Interviewer: The target is a glyoxalase family protein from Mycobacteriales: MGPFAVPDVDFGLGKLHHVGIVVPDSEAAVQHFEDLYGLPIRLLPESHYHCRIDGIAHSTVQRLGLSIDGPPHVELLREIPETSVWQPHSGVHHLGFVVDDLAAASAALARRGAPLWMGGLGDGRCPVGTAYHRDALGLTIELLDAETAARLASRLDDVR

The starting binder is a nanobody: EVQLVESGGGVVQPGGSLRLSCAASGFTLSRYLMYWYRQAAGIERELIASIFSSGETFYVDSVKGRFTISRDNSENTMYLQMNSLRAEDTGLYYCAKSDREDIDGGFNPMDEAYWGQGTLVTVSS

Co-folded model of the target and the binder:
Amino acid sequence: MGPFAVPDVDFGLGKLHHVGIVVPDSEAAVQHFEDLYGLPIRLLPESHYHCRIDGIAHSTVQRLGLSIDGPPHVELLREIPETSVWQPHSGVHHLGFVVDDLAAASAALARRGAPLWMGGLGDGRCPVGTAYHRDALGLTIELLDAETAARLASRLDDVR
Amino acid sequence: EVQLVESGGGVVQPGGSLRLSCAASGFTLSRYLMYWYRQAAGIERELIASIFSSGETFYVDSVKGRFTISRDNSENTMYLQMNSLRAEDTGLYYCAKSDREDIDGGFNPMDEAYWGQGTLVTVSS
């Protein structure tokens, strides 16, 4: 792959799965969306989240919220002050897309100039479950595999 | 039946050491993501350390350098060596097991994890 290599022409993101927003107080944010927009969001049970951030292993506890309607969902993520990844900022934190082959999609984004920032912890070469990629526009794109998307859907159904 | 039994808690002076054990039965401990949590009175449980099936470890900043997680696969037991103990380390210490083998790809719901009953550590001055 020379410096002028053509991007993988078969790569493409599909339908938007979610828009992620990092909030300092999950319950307050749920109430905010309900009161202001009439948009019901359900908090899921807390989850372990095991990942690599800039190549370094990390473990944390995250609490997701998902809008009842979707995909695409509004996704709430709890602020995690100890990391650079889940910090509150104005607006959208990331856009999420389900992919068929997470490792291949993540590698393709990295080759195209959107490096891996955070990925679910695996064998150390490629992310598993989920991956955040940052691009030159300052966007964060989340890739998630079908198993993870299915688990989120199942957990949402359990709390409805 | 999956069981996790913690032991080794007790009363210790600040600066002291304790070693906690988590004896596992009903599964092969080394095939799962294993955790240590602690719970101080009136506070939710907090993750303090993890050991992955690969043997890689993770520690939260408040215990890094003082606590060491390890396992003995022949005894099917996980350990937490706690050194330089402080008053704020007082709490009920739980071990926990992930729901699925060697699936660490980020999202692991805590209500699907298996938990022990806990062992009490009191650091008194």
């Amino acid at each position: 792959m020379g410096p002028f290599a053509v991007p993988d022409v078969d790569f493409g993101l599909g339908k938007l799965h979610h828009v992620g927003i990092v909030v300092p107080d999950s319950e307050a944010a749920v109430q905010h969306f309900e009161d202001l927009y009439g948009l019901p969001i359900r908090l899921l049970p807390e989850s372990h989240y095991h990942c690599r951030i800039d190549g370094i292993a990390h473990s944390t506890v995250q609490r997701l919220g998902l809008s009842i309607d979707g995909p695409p969902h509004v996704e709430l993520l709890r602020e995690i002050p100890e990391t650079s990844v889940w910090q509150p900022h104005s607006g959208v934190h990331h856009l999420g897309f389900v992919v068929d082959d997470l490792a291949a999609a993540s590698a393709a984004l990295a080759r195209r100039g959107a490096p891996l920032w955070m990925g679910g912890l695996g064998d150390g070469r490629c992310p598993v479950g989920t991956a955040y990629h940052r691009d030159a526009l300052g966007l964060t794109i989340e890739l998630l595999d079908a198993e993870t998307a299915a688990r989120l859907a199942s957990r949402l159904d359990d709390v409805r | 039946e999956v069981q996790l039994v913690e032991s080794g808690g007790g009363v210790v002076q600040p600066g002291g050491s304790l070693r906690l054990s988590c004896a596992a039965s009903g599964f092969t401990l080394s095939r799962y993501l294993m955790y240590w949590y602690r719970q101080a009175a009136g506070i939710e449980r907090e993750l303090i350390a993890s050991i992955f099936s690969s043997g890689e470890t993770f520690y939260v900043d408040s215990v890094k350098g003082r606590f060491t997680i390890s396992r003995d696969n022949s005894e099917n037991t996980m350990y937490l060596q706690m050194n330089s103990l402080r008053a704020e380390d007082t709490g009920l210490y739980y071990c926990a097991k992930s729901d699925r083998e060697d699936i660490d790809g980020g999202f692991n719901p805590m209500d699907e994890a298996y938990w022990g009953q806990g062992t009490l550590v009191t650091v008194s001055s």

Where does it sit?

Designer: Mainly along the target strands spanning S47 to L64, with CDR2 reaching the loop around target L121 and CDR3 the helix bearing target R151 and R155. Numbering is sequential in each chain, not an antibody scheme. All structures and binding effects here are computed, with none measured at the bench.

Interviewer: Take F to A at position 52 of the binder, with R to Y at position 100.

Designer: F52 rests against target H50 and L121, while R100 in CDR3 forms a salt bridge with target E147 and lies against R151. Predicted binding is weaker, so the start remains the incumbent, our best design so far. The variant has no reliable pose, and neither edit can be singled out.

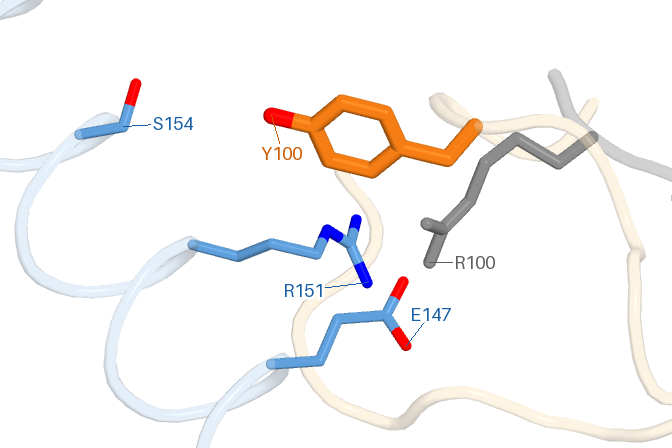
R to Y at position 100 near target E147 and R151, with the old side chain gray, the new orange and target residues blue. Throughout, dashed lines are the polar contacts of just the one model drawn; the discussion ignores those that don't recur across predictions.

Interviewer: And F to I at position 58?

Designer: F58, in CDR2, lies on target H58 and S59. This variant outperforms in silico and becomes the incumbent. Isoleucine keeps both contacts and adds target A57, so its branched shape may suit this strand.

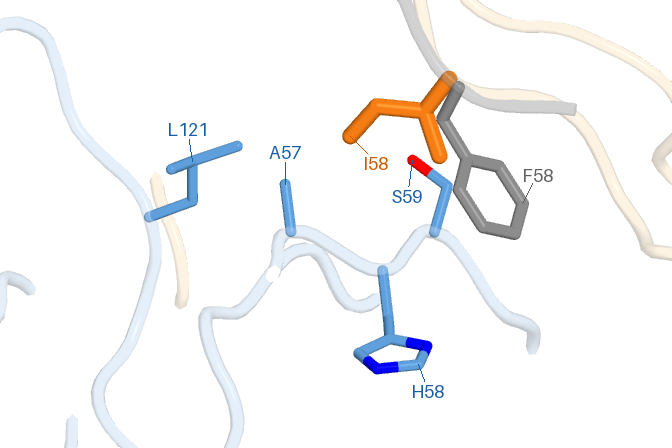
F to I at position 58, beside target A57, H58 and S59.

Interviewer: What about P to H at position 109?

Designer: P109, in CDR3, leans on target R155. The predicted loss is large, with no dependable pose. Proline restricts the backbone and may hold its neighbours in position to hydrogen-bond with the target backbone.

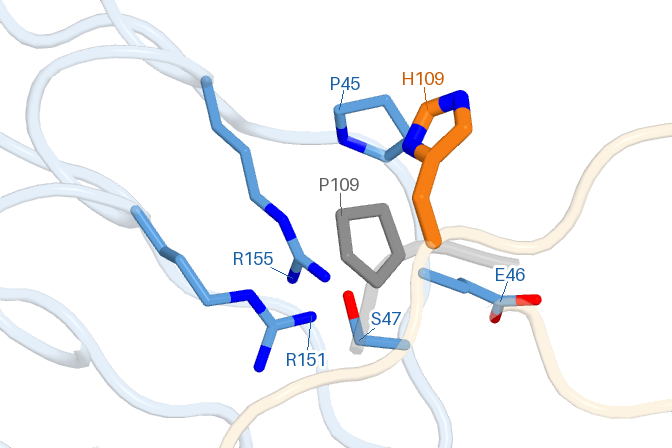
P to H at position 109, near target P45 and R155.

Interviewer: D to W at position 104, with M to N at position 110?

Designer: Both are in CDR3. D104 touches target V128 near the like-charged D145, and M110 lies across target E46, S47, H48 and V61. Predicted binding is much weaker, and the placement is uncertain. Losing methionine's nonpolar packing could be responsible, as could tryptophan's bulk.

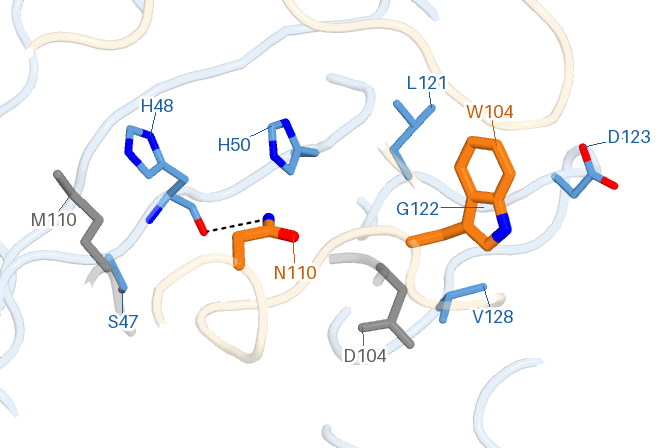
D to W at position 104 and M to N at position 110, with target S47, H48 and V128.

Interviewer: S to D at position 98?

Designer: S98, in CDR3, has no lasting target contact. The edit brings a large predicted gain and is kept. Aspartate only grazes target H48, but binder Y35 gains a hydrogen bond to target H50, and F52 reaches target G122 and D123, although salt bridges to target R151 disappear. The benefit may come indirectly, from the binder settling differently.

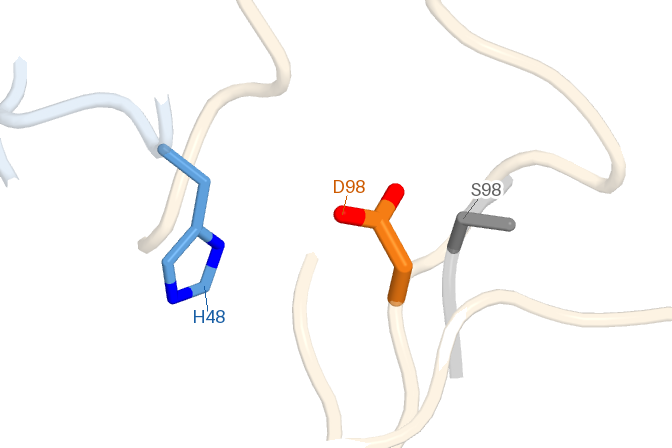
S to D at position 98, beside target H48.

Interviewer: F to R at position 52, plus F to Y at position 107?

Designer: F52 now covers target H50 and L121 through D123, while F107 in CDR3 nestles among target S47, Y49, Q62 and L64. The pair underperforms in silico. Arginine forms a salt bridge with target D123, but binder S53 and S54 lose their hydrogen bonds to it. Tyrosine trades target Y49 and Q62 for the helix. Either rearrangement could outweigh the new bridge.

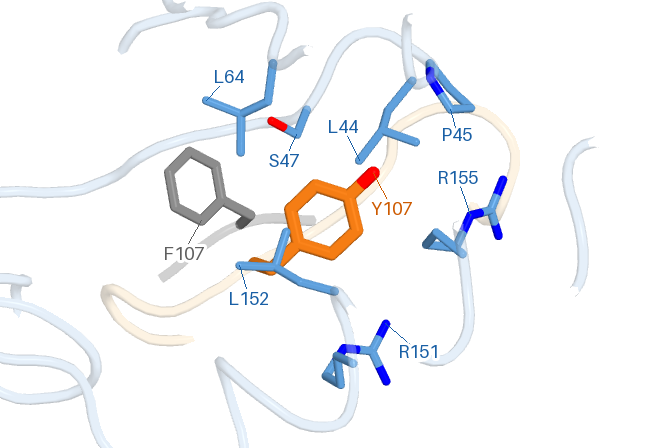
F to Y at position 107, among target S47, L64, R151 and R155.

Interviewer: How does I to N at position 58 fare?

Designer: I58 sits against target A57, H58 and S59. The predicted effect is strongly negative, and no trustworthy pose emerges. Asparagine is similar in size but polar, which suggests this spot needs nonpolar surface.

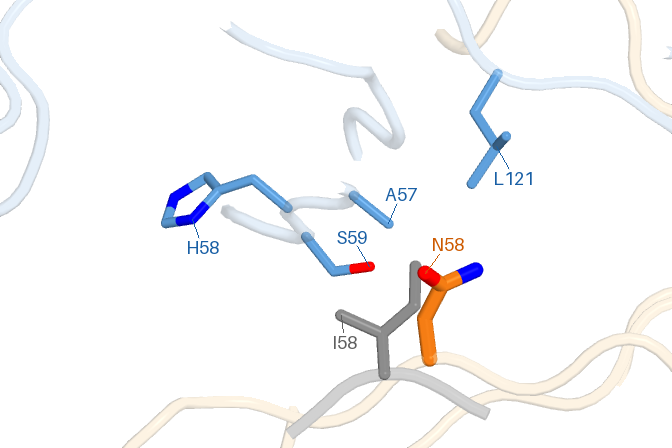
I to N at position 58, beside target A57, H58 and S59.

Interviewer: E to L at position 56, with D to S at position 98?

Designer: E56, in CDR2, pairs its charge with target R52, and D98 brushes target H48. Predicted binding is far weaker. Leucine touches target L121 but gives up the salt bridge, serine makes no stable contact, and binder Y35 loses its hydrogen bond to target H50. Undoing the aspartate probably contributes, leaving leucine's share unclear.

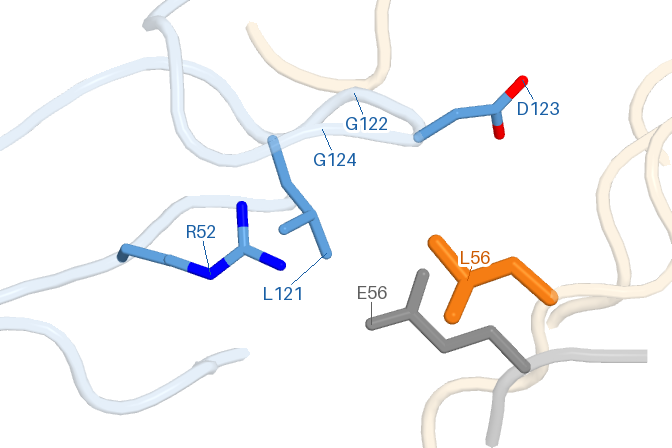
E to L at position 56, near target R52 and L121.

Interviewer: Y to H at position 35, and F to V at position 107?

Designer: Y35, in CDR1, presses against target H48 and H50 and hydrogen-bonds to both. F107 occupies the patch around target Y49 and L64. This variant underperforms badly in silico and cannot be placed with confidence. Both replacements are smaller and may fall short of their partners.

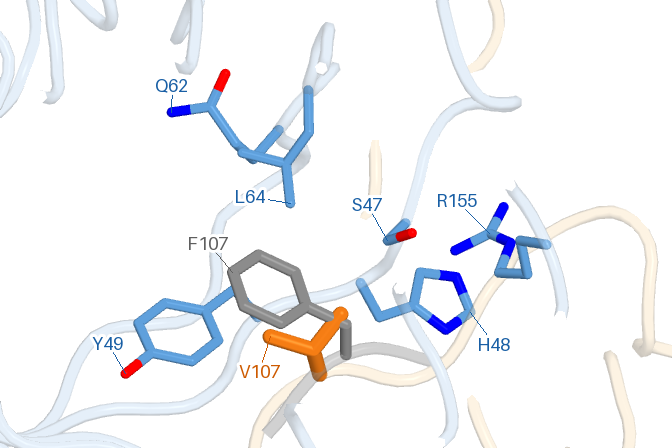
F to V at position 107, among target S47, Y49, Q62 and L64.

Interviewer: What does F to A at position 52 do alone?

Designer: The ring spans target H50 and the L121 loop. Removing it gives a predicted loss. Alanine has no persistent contact, and binder S53 and S54 let go of target D123, so the ring probably helps seat CDR2.

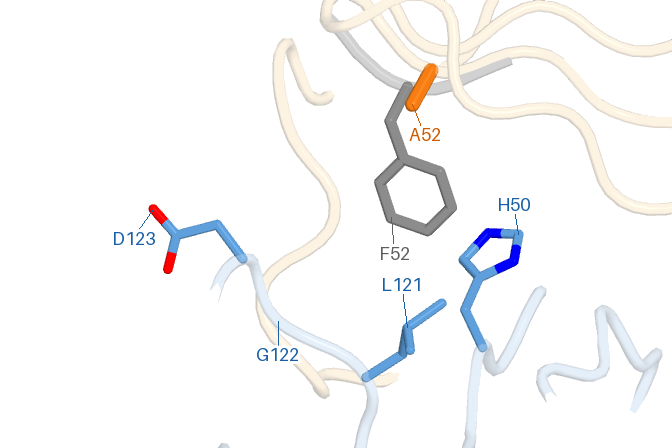
F to A at position 52, near target H50, L121 and D123.

Interviewer: And that edit together with I to F at position 58?

Designer: Besides the contacts of F52, this involves those of I58 with target A57 through S59. The predicted loss is large, without a reliable pose. Since alanine alone costs less, isoleucine again seems preferable to phenylalanine in this setting.

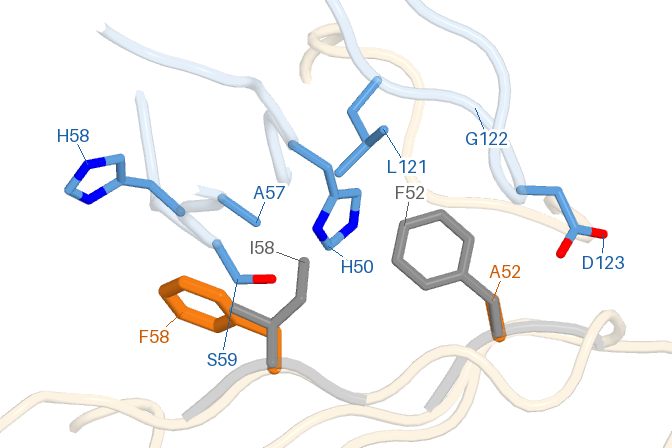
I to F at position 58 and F to A at position 52, laid onto the earlier design's pose near target H50, H58 and L121.

Interviewer: What about S to H at position 54, with D to F at position 111?

Designer: S54, in CDR2, hydrogen-bonds to target D123 through both backbone and side chain, and D111, in CDR3, rests on target P45. The predicted effect is sharply negative. Phenylalanine still meets target P45, but histidine finds no lasting partner, and binder F52 and S53 also lose touch with target D123. Histidine may be too bulky for CDR2 to sit close to that loop, though removing the charge at 111 could also contribute.

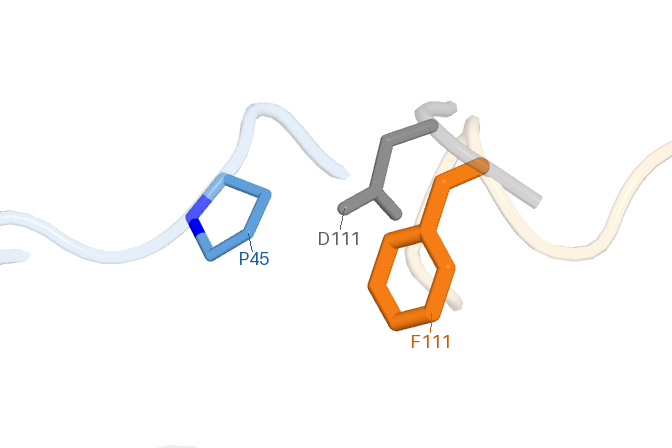
D to F at position 111, beside target P45.

Interviewer: I to F at position 58, now with M to L at position 110?

Designer: I58 lies along target A57, H58 and S59. M110 meets target E46, S47, H48 and V61, with a backbone hydrogen bond to E46. Predicted binding is stronger, and both edits enter the incumbent. Leucine keeps methionine's contacts, phenylalanine drops target A57, and binder D98 gains a hydrogen bond to target H48. Given phenylalanine's earlier showing, the less flexible leucine may be what helps, but no variant isolates it.

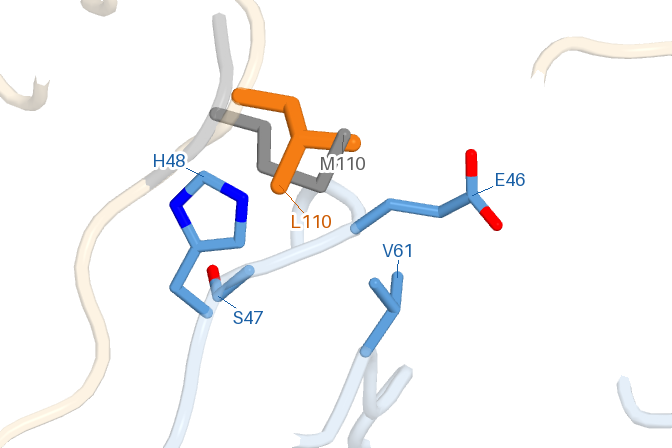
M to L at position 110, among target E46, S47, H48 and V61.

Interviewer: F to W at position 58, with F to M at position 107?

Designer: F58 contacts target H58 and S59, and F107 contacts target S47, Y49, Q62 and L64. The predicted effect is positive, so both edits carry forward. Each new side chain keeps the same partners, while binder S53 hydrogen-bonds to target D123 and E56 reaches target A57. A broader ring or a more pliable chain may fit better, but the contacts don't say which.

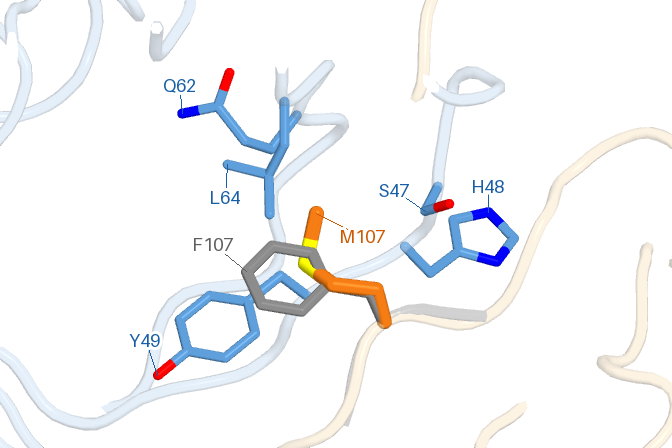
F to M at position 107, among target S47, Y49, Q62 and L64.

Interviewer: S to L at position 54, and G to P at position 106?

Designer: S54 now only skims target G124, and G106 in CDR3 lightly meets target H48, Y49 and R151. Predicted binding is much weaker. Leucine lies against target D123 and proline against target Y49 and T130, but binder S53 loses its hydrogen bond. A greasy group beside aspartate, or a stiffened backbone, may cost more than the added packing returns.

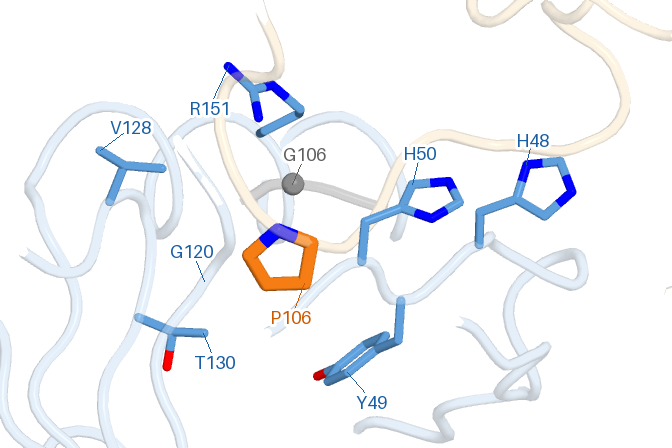
G to P at position 106, near target Y49 and T130.

Interviewer: N to T at position 108, with L to M at position 110?

Designer: N108 and L110 make backbone hydrogen bonds with target H48 and E46 respectively, and L110 also covers the patch by target V61. The variant underperforms in silico. Those contacts survive, and threonine now presses on target H48, while binder D98 loses its hold there. Threonine may crowd out the aspartate, though the return to methionine could also matter.

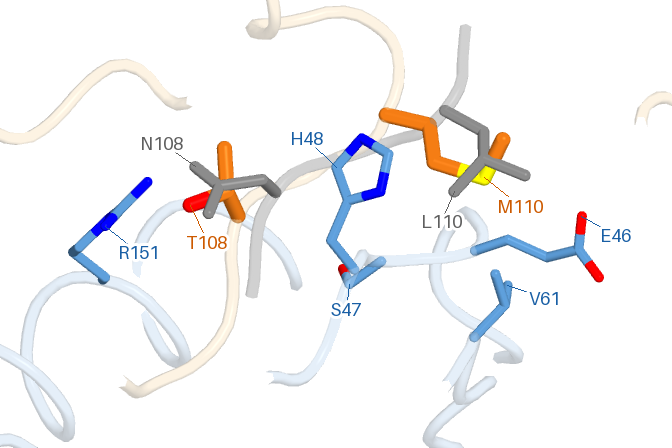
N to T at position 108 and L to M at position 110, near target E46, H48 and V61.

Interviewer: Which design is best overall?

Designer: The incumbent carrying W58, D98, M107 and L110, which far outperforms the start in silico and has a confidently predicted interface: EVQLVESGGGVVQPGGSLRLSCAASGFTLSRYLMYWYRQAAGIERELIASIFSSGETWYVDSVKGRFTISRDNSENTMYLQMNSLRAEDTGLYYCAKDDREDIDGGMNPLDEAYWGQGTLVTVSS

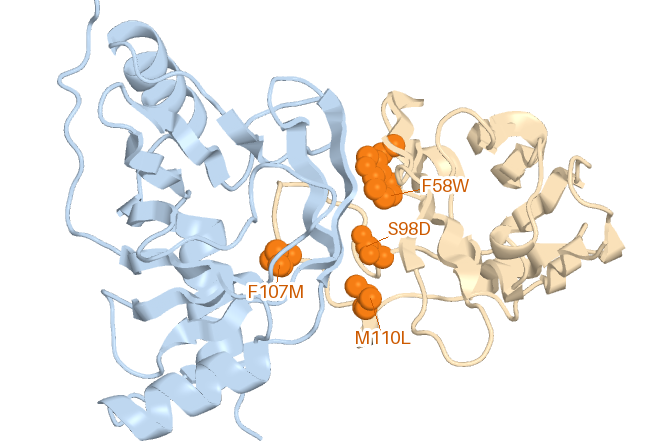
The final complex, with the target pale blue, the binder pale orange and side chains that differ from the start as orange spheres.

Interviewer: What does this target want from a binder?

Designer: The predictions favor a CDR3 backbone paired with target E46 and H48, with proline at 109 and sizeable nonpolar side chains at 107 and 110. They favor Y35 and D98 as hydrogen-bonding partners at the strand carrying target H48 and H50. In CDR2 they favor phenylalanine at 52, a hydrophobic residue at 58, small polar residues facing target D123, and E56 opposite target R52.

They argue against alanine at 52, asparagine at 58 and histidine at 109. Less certainly, since those edits come in pairs, they disfavor bulk at 54, proline at 106 and a polar residue at 110.